A tyrosine in a loop of the target, the GrpB family protein from Motiliproteus coralliicola, lay among aromatic side chains of the starting design, an 87-residue helical minibinder. All structures and outcomes described here came from computer models, and none was checked by experiment.

Target: MKQASVELSEYSPDWPSKFEIEKRFLLEVAGSYNHGTIEHVGSTSIPGLIAKPVIDIMFGVKSLEESKPAIKILTNNGYSYFPYKGDVMHWFCKPSNEFRTHHLYLIPFQSPLWNERINFRDILRNNKSIAEAYSRIKIELASKYKNDRELYTTEKWPFIKQVLESA

Starting design: VSLLDLFTEEQRKILLEKYNEIKKEKGEIIDKSELSDDTVKEVLLFMFSKPSDESIDFLMKIYKQISKNPESAKAFFSNFGDYADGY

The two are predicted to dock like this:
Amino acid sequence: MKQASVELSEYSPDWPSKFEIEKRFLLEVAGSYNHGTIEHVGSTSIPGLIAKPVIDIMFGVKSLEESKPAIKILTNNGYSYFPYKGDVMHWFCKPSNEFRTHHLYLIPFQSPLWNERINFRDILRNNKSIAEAYSRIKIELASKYKNDRELYTTEKWPFIKQVLESA
Amino acid sequence: VSLLDLFTEEQRKILLEKYNEIKKEKGEIIDKSELSDDTVKEVLLFMFSKPSDESIDFLMKIYKQISKNPESAKAFFSNFGDYADGY
């Protein structure tokens, strides 16, 4: 199998700026579909946390159906669309599936998935010991599943679930 | 399980037509009558990056069909990678 290897980077202070640049671009090209906020999520949104250097962006929408026309707009503007979990989100990566600098999620604002990702982010932002524990687990999993990005992702879930439940 | 095996005969016809359309637009004189795994992957990657309204509906239907079977999902994601989880 030829999955990209799991490569973790030390936290970069440039990541928040890369988010803000892309947020401004998204508002310019697809802002008419934005409902609620556009949020920096995932590990690059947590200061000091080791992460794959990919900026995860949640773009709030009114509904998946109402935002469906934004798919073509975004793919005309550098994104690739993938129909992953199309009942809860529209999912994109940029500039390509093989080389990702950004992940974009059009998610109904304040839906269950939206709230879960925000809650996890905010817990880690406000609890250094939990963020450090997540960092150690990611390093261990990246080493163990260096060539299996899918298992790396799925094996993180028990920790994520525990954090969300203990809040 | 090969990538080609994930699709119905009707879906393969749609993919083949799209492949020939893409090649014609690039000025290539190609008129394939059969698909391969590599051709299917090429067409899907193009559709991911430059979908039409019809392609979006097709891709959504394909994903729902593939996601119902764990072996089919594994075969698909081994060619295109997993989605990110946002955590």

That tyrosine was the target's Tyr84, next to its Phe82 and Pro83. The binder met this patch with its helices and ran its C-terminal tail toward the target's Arg117 and Trp157. Each variant was built on, and compared with, the best design up to that point, called the template.

F48L changed a residue in the binder's second helix that packed on the target's Phe82 and Pro83 and made a backbone hydrogen bond with Tyr81. After the substitution, the binder was predicted to hold on about as tightly as the template, which was kept. Leucine retained only the Phe82 contact, suggesting that an aromatic ring was not essential here.

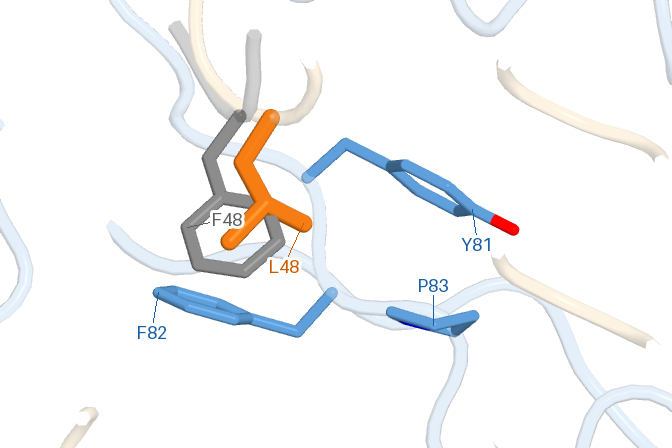
F48L beside the target's Tyr81, Phe82 and Pro83, with the old side chain gray, the new one orange and target residues blue. Dashes in these pictures mark polar contacts in a single prediction; the text goes by what most predictions agree on, which may be fewer bonds.

I56Y replaced an isoleucine in the third helix that rested on the target's Ile71. It seemed unfavorable to modelled binding and was dropped. The variant could not be placed reliably on the target, so crowding by the larger ring remains a guess.

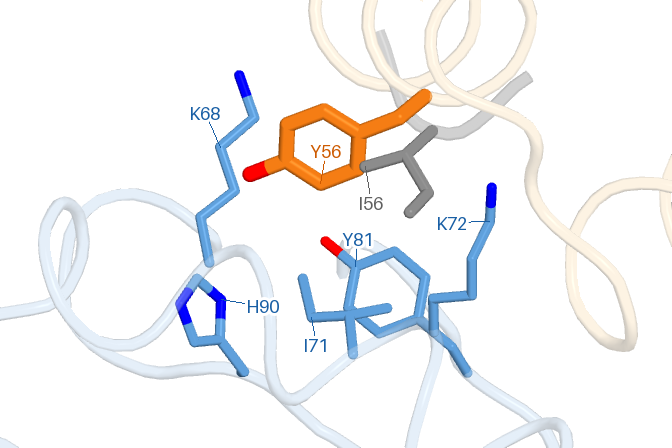
I56Y near the target's Lys68, Ile71 and Tyr81.

D85W altered the tail, where the aspartate formed a salt bridge with the target's Lys156, touched Thr153 and hydrogen-bonded to Arg117 through its backbone. Predicted affinity sank below that of the template. Tryptophan reached the target's Tyr84, Thr154 and Trp157, but the salt bridge disappeared, as did hydrogen bonds from the binder's Asp82 and Tyr87. Its bulk may have displaced the tail.

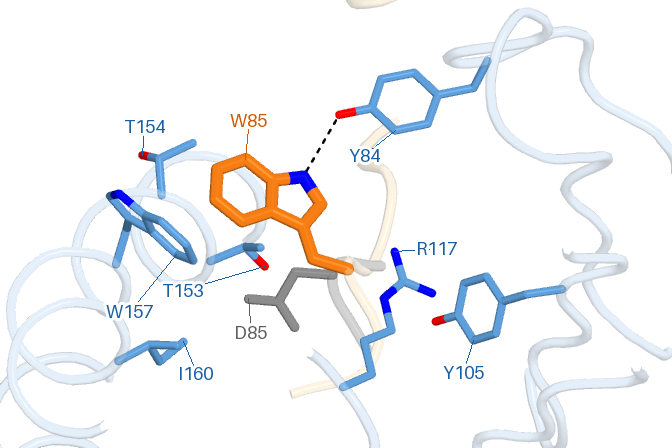
D85W among the target's Tyr84, Arg117, Thr153 and Trp157.

F80E changed a fourth-helix residue that packed on the target's Phe82 and made a backbone hydrogen bond to Asn97. The computed consequence for complex formation was a loss, and the variant was discarded. No dependable binding arrangement emerged, though a carboxylate would plausibly be a poor partner for that aromatic surface.

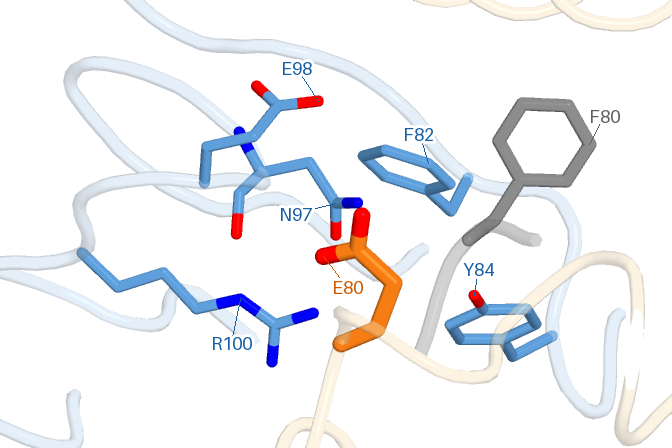
F80E laid onto the earlier design's pose, near the target's Phe82, Asn97 and Arg100.

M60E replaced a third-helix methionine that lay against the target's Lys68. From the models, one would expect this variant to bind more tightly, and it became the template. Glutamate formed a salt bridge with Lys68 and packed on the target's Pro83, while the binder's Leu45, Tyr63 and Phe80 gained contacts. Pairing the lysine with an opposite charge probably helped seat the helices.

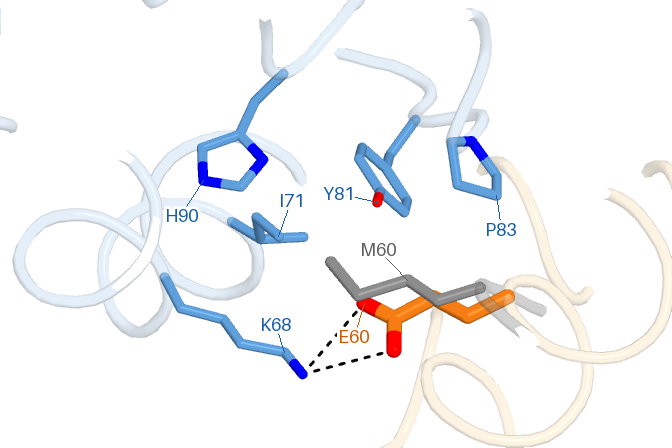
M60E with the target's Lys68, Tyr81 and Pro83.

P51A altered the loop between the second and third helices, where proline touched the target's Thr75. Its predicted effect on binding was unfavorable, so proline stayed. Alanine still touched Thr75 and added a backbone hydrogen bond to it, but the newly gained contacts of the binder's Leu45, Glu60 and Tyr63 vanished. Proline's rigidity may have kept the flanking helices in position.

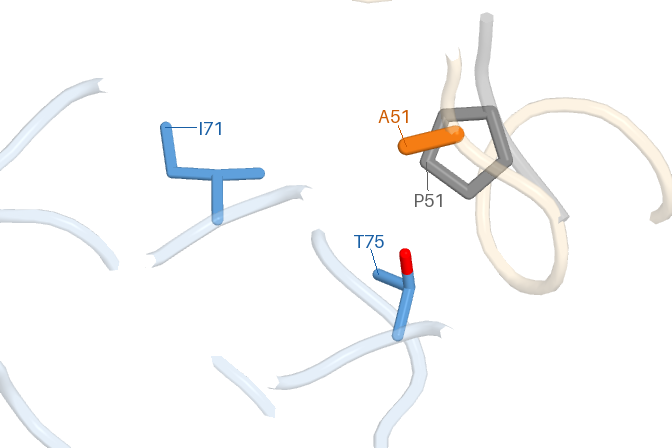
P51A next to the target's Ile71 and Thr75.

D85Q returned to the tail aspartate that paired with the target's Lys156 and touched Thr153. With glutamine there, the binder was predicted to grip more tightly, and the substitution was carried forward. The side chain gave up the salt bridge and hydrogen-bonded to the target's Tyr84 and Lys85, while the backbone bond to Arg117 survived. A flexible polar group apparently found new partners without tryptophan's bulk.

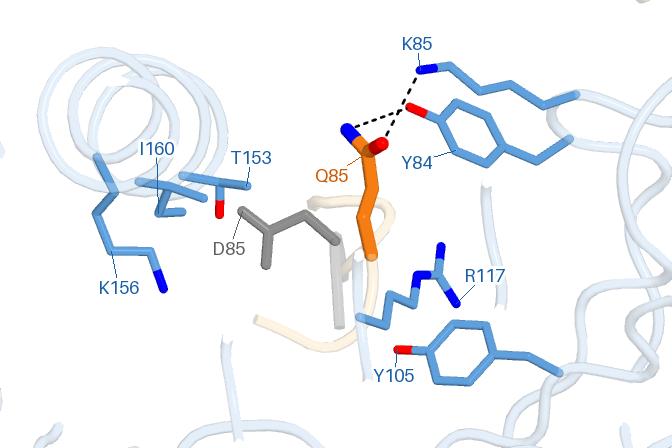
D85Q among the target's Tyr84, Lys85, Arg117 and Lys156.

F77W enlarged a fourth-helix ring that packed on the target's Tyr84 and Glu150. It appeared strongly unfavorable to predicted binding and was set aside. Tryptophan left Glu150 and spread over the target's Phe82, Pro83 and Tyr84, while the binder's Leu59 and Glu60 lost Pro83. The larger ring may have competed with its neighbors for that surface.

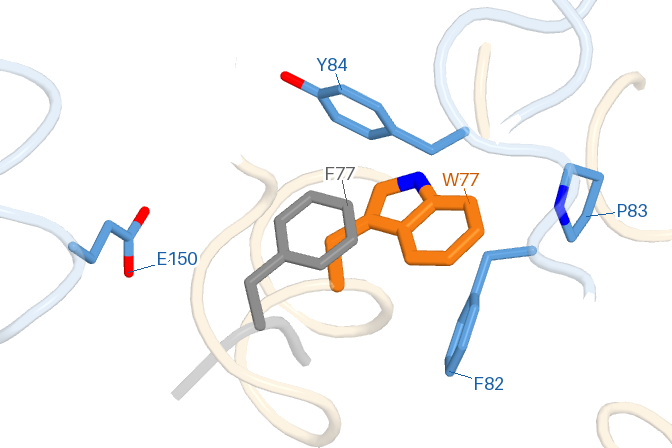
F77W against the target's Phe82, Pro83, Tyr84 and Glu150.

F48M+A84D changed both the second helix and the tail. The phenylalanine had contacted the target's Tyr81, Phe82 and Asn97, and the alanine had touched His103, with backbone hydrogen bonds to Trp91 and Tyr105. Computed affinity rose above that of the template, and both substitutions were adopted. Methionine kept the old contacts and added packing on Tyr81, while aspartate traded alanine's contacts for packing on the target's Tyr84 and a salt bridge with Lys85. Either the pliable side chain or the new charge pair could have been responsible.

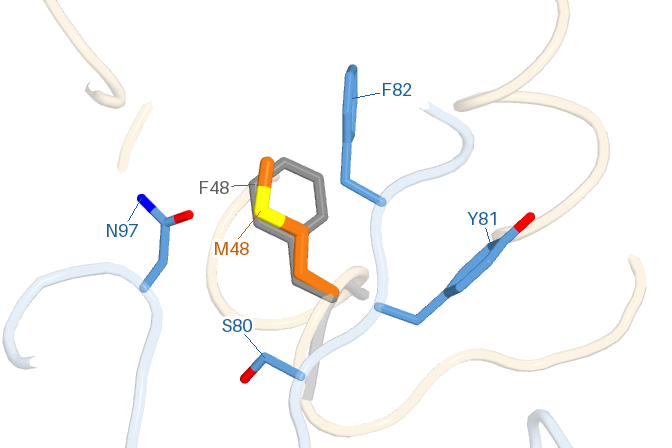
F48M, from F48M+A84D, beside the target's Tyr81, Phe82 and Asn97.

F77W was tried on this new template, where phenylalanine still touched the target's Tyr84 and Glu150. The modelled result was a loss of binding strength, and phenylalanine remained. Tryptophan kept both partners and added the target's Phe82, yet the binder's Met48, Gln85 and Tyr87 each lost an interaction. Extra bulk again seemed to unsettle other parts of the interface.

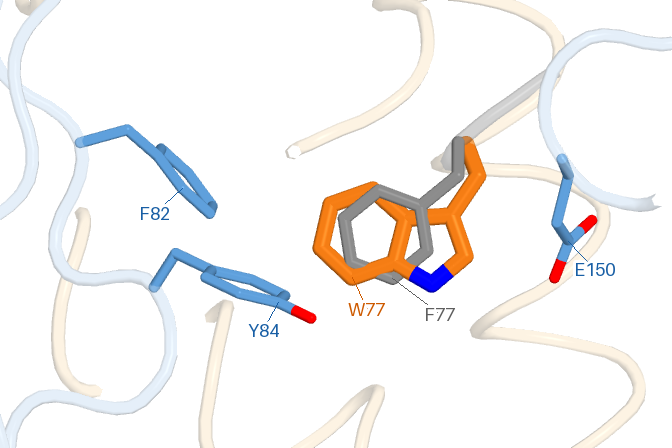
F77W with the target's Phe82, Tyr84 and Glu150.

F76L replaced the adjacent ring, which rested on the target's Phe82. This variant would be expected to bind more weakly and was not retained. Leucine only grazed Phe82, and the binder's Leu59 lost its hold on it too. The smaller side chain probably left the hydrophobic cluster underfilled.

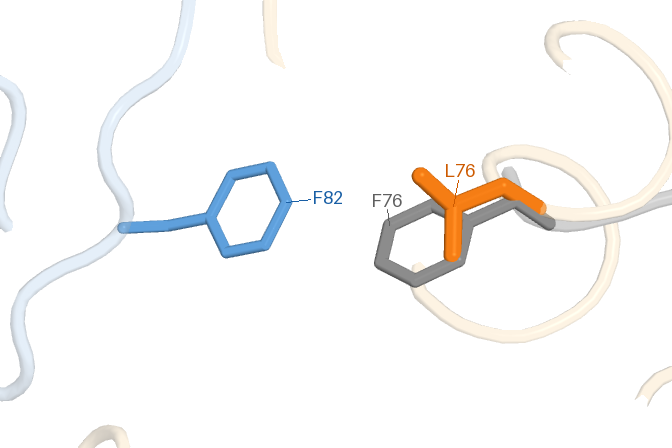
F76L opposite the target's Phe82.

K74R+D82I combined changes in the fourth helix and the tail. The lysine had no lasting target contact, whereas the aspartate formed salt bridges with the target's Lys52 and Arg149 and hydrogen bonds with Arg100 and Thr153. The predicted net effect was negligible, leaving the template in place. Arginine paired with the target's Glu150, and isoleucine packed on its Phe82, Tyr84 and Trp91. These contacts may have offset the lost polar network, but neither substitution was tested alone.

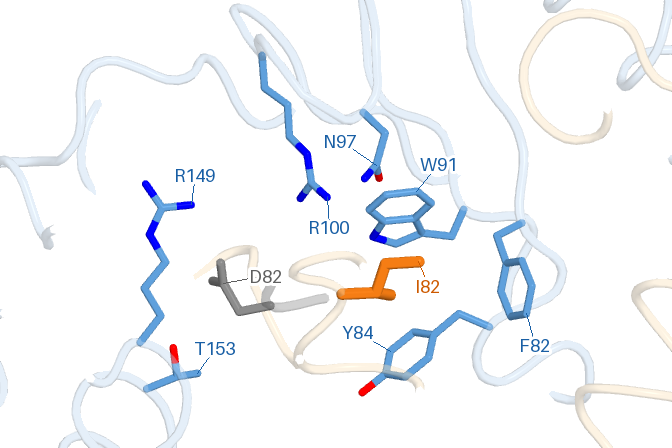
D82I, from K74R+D82I, among the target's Phe82, Tyr84, Trp91 and Arg149.

Q85D restored the original tail residue, replacing a glutamine that now touched the target's His103 and hydrogen-bonded to Trp91 and, by its backbone, Arg117. Afterward the binder was predicted to hold on about as tightly, so glutamine stayed. Aspartate kept the Arg117 bond and formed salt bridges with the target's Lys52 and Lys156. Glutamine's earlier advantage thus seemed to depend on context, perhaps on the binder's neighboring residue 84.

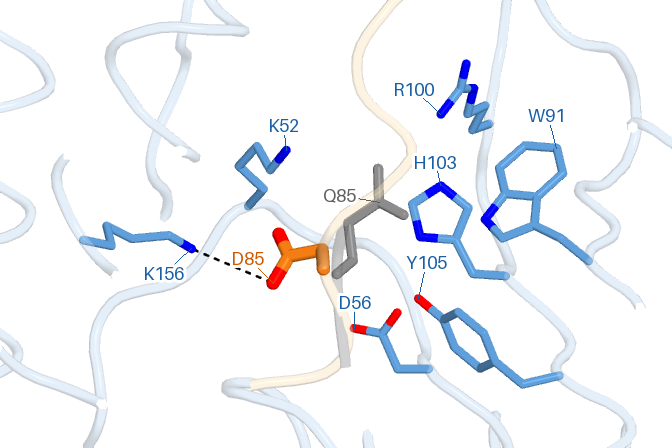
Q85D among the target's Lys52, Trp91, His103 and Lys156.

F77W+D82I replaced the ring on the target's Tyr84 and Glu150 together with the aspartate paired with its Lys52 and Arg149. The combination appeared highly unfavorable to computed binding and was rejected. Both new side chains packed on the target's Phe82 and Tyr84, and the aspartate's salt bridges were gone. The drop exceeded that of F77W alone on this template, possibly because they crowded the same patch.

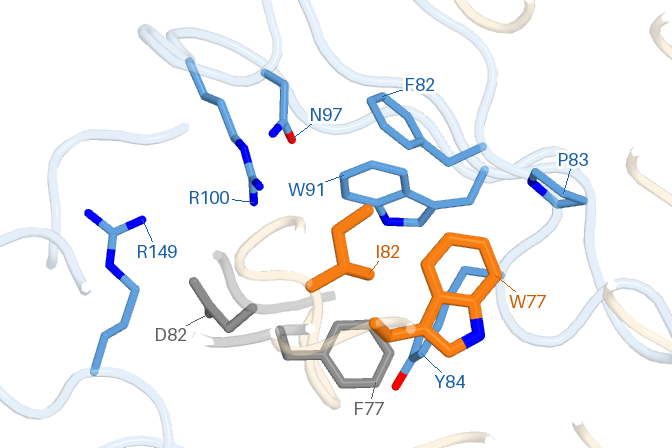
F77W+D82I around the target's Phe82, Pro83, Tyr84 and Trp91.

F77W+Q85D paired the same ring change with replacement of the glutamine that contacted the target's Trp91, His103 and Arg117. Modelled affinity fell below that of the template, which was retained. Tryptophan lay on the target's Phe82 and Tyr84, while aspartate merely brushed Tyr105. The single variants pointed to tryptophan as the likelier cause.

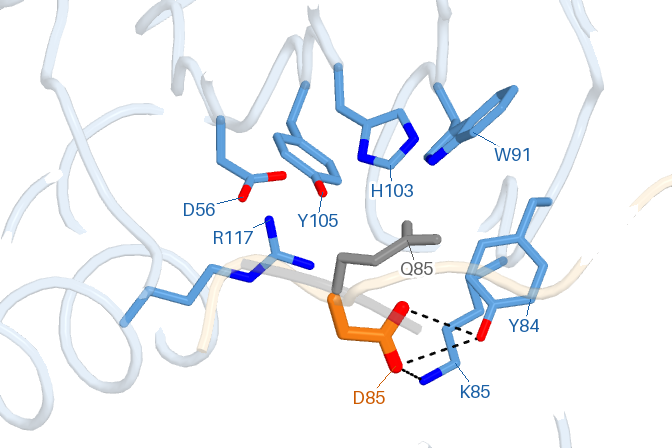
Q85D, from F77W+Q85D, near the target's Trp91, His103, Tyr105 and Arg117.

S49K lengthened a second-helix residue that had only skimmed the target's Thr75, Tyr79 and Ser80. It made no appreciable difference to predicted complex formation and was not kept. Lysine hydrogen-bonded to the backbone of the target's Pro95, but the binder's Lys41 lost a salt bridge with the target's Glu98, among other losses that may have cancelled the gain.

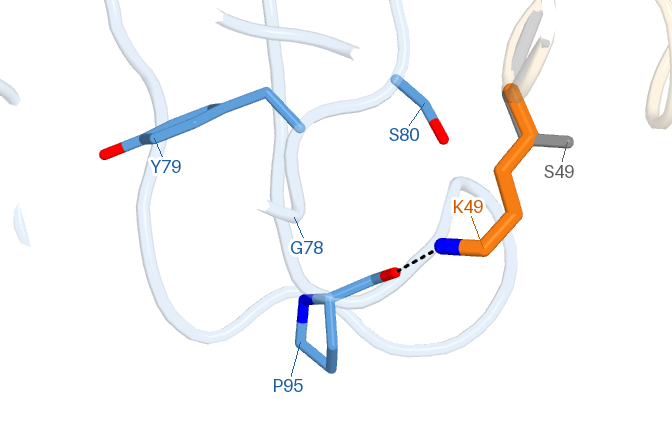
S49K near the target's Tyr79, Ser80 and Pro95.

S52T+Q85D changed a loop serine in marginal contact with the target's Lys72, along with the glutamine beside its Trp91 and His103. The models suggested that this variant would bind about as tightly, and the template stood. Threonine found no stable partner, while aspartate again paired with the target's Lys52 and Lys156. The resemblance to Q85D alone implied that position 52 mattered little.

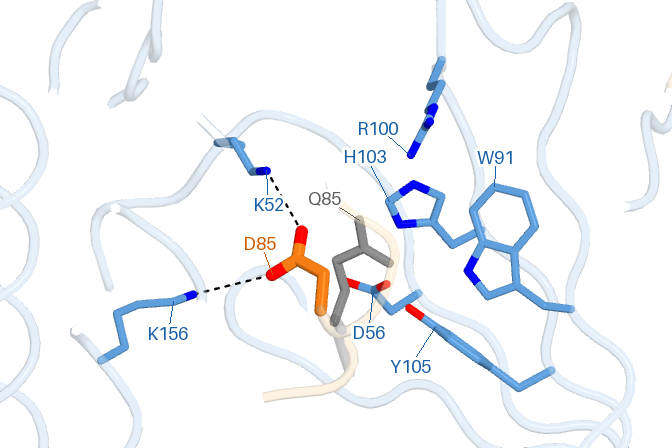
Q85D, from S52T+Q85D, with the target's Lys52, His103 and Lys156.

K74D reversed the charge of a fourth-helix residue with no persistent target contact. Its computed effect on binding was essentially nil, and it was not adopted. Aspartate did not engage the target either, so this position probably contributed little with either charge.

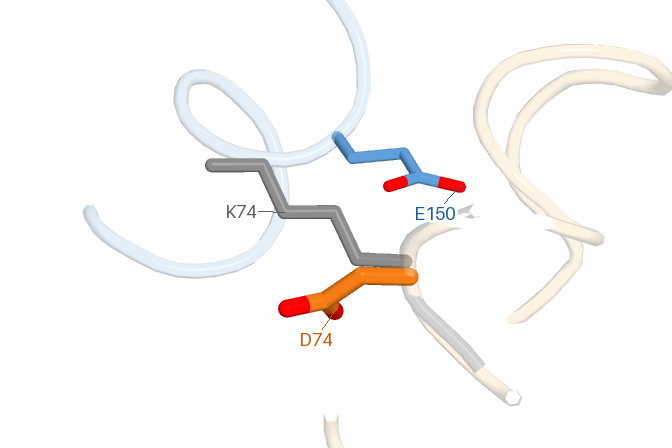
K74D near the target's Glu150.

The best design overall carried F48M+M60E+A84D+D85Q. It was predicted to bind far better than the starting design, with a confidently modelled interface.

Final design: VSLLDLFTEEQRKILLEKYNEIKKEKGEIIDKSELSDDTVKEVLLFMMSKPSDESIDFLEKIYKQISKNPESAKAFFSNFGDYDQGY

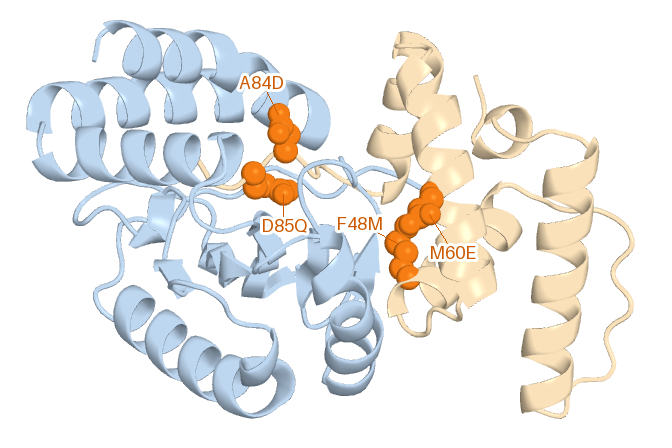
The final complex, with the target pale blue, the binder pale orange and side chains that differ from the start shown as orange spheres.

Overall, the predictions favored a close hydrophobic fit around the target's Tyr81, Phe82, Pro83 and Tyr84, supplied by the binder's Met48, Ile56, Leu59, Tyr63, Phe76, Phe77 and Tyr83. Size seemed to matter in both directions, since leucine at 76, tryptophan at 77 and tyrosine at 56 were all disfavored. Proline was preferred to alanine at binder position 51, and phenylalanine to glutamate at 80. Glutamate was favored over methionine at 60, although in the final model it touched the target's Pro83 and no longer bridged to Lys68.

In the tail, the predictions favored polar side chains facing the target's basic residues: Asp82 toward Lys52 and Arg149, Asp84 toward Lys85 (tested only alongside Met48), and glutamine or aspartate, but not tryptophan, at 85. Isoleucine at binder position 82 was tolerated only in the company of Arg74. The binder's Tyr87, never varied, lay among the target's Glu116, Arg117, Phe120, Trp157 and Ile160, while changes at the peripheral binder positions 49, 52 and 74 brought no predicted benefit.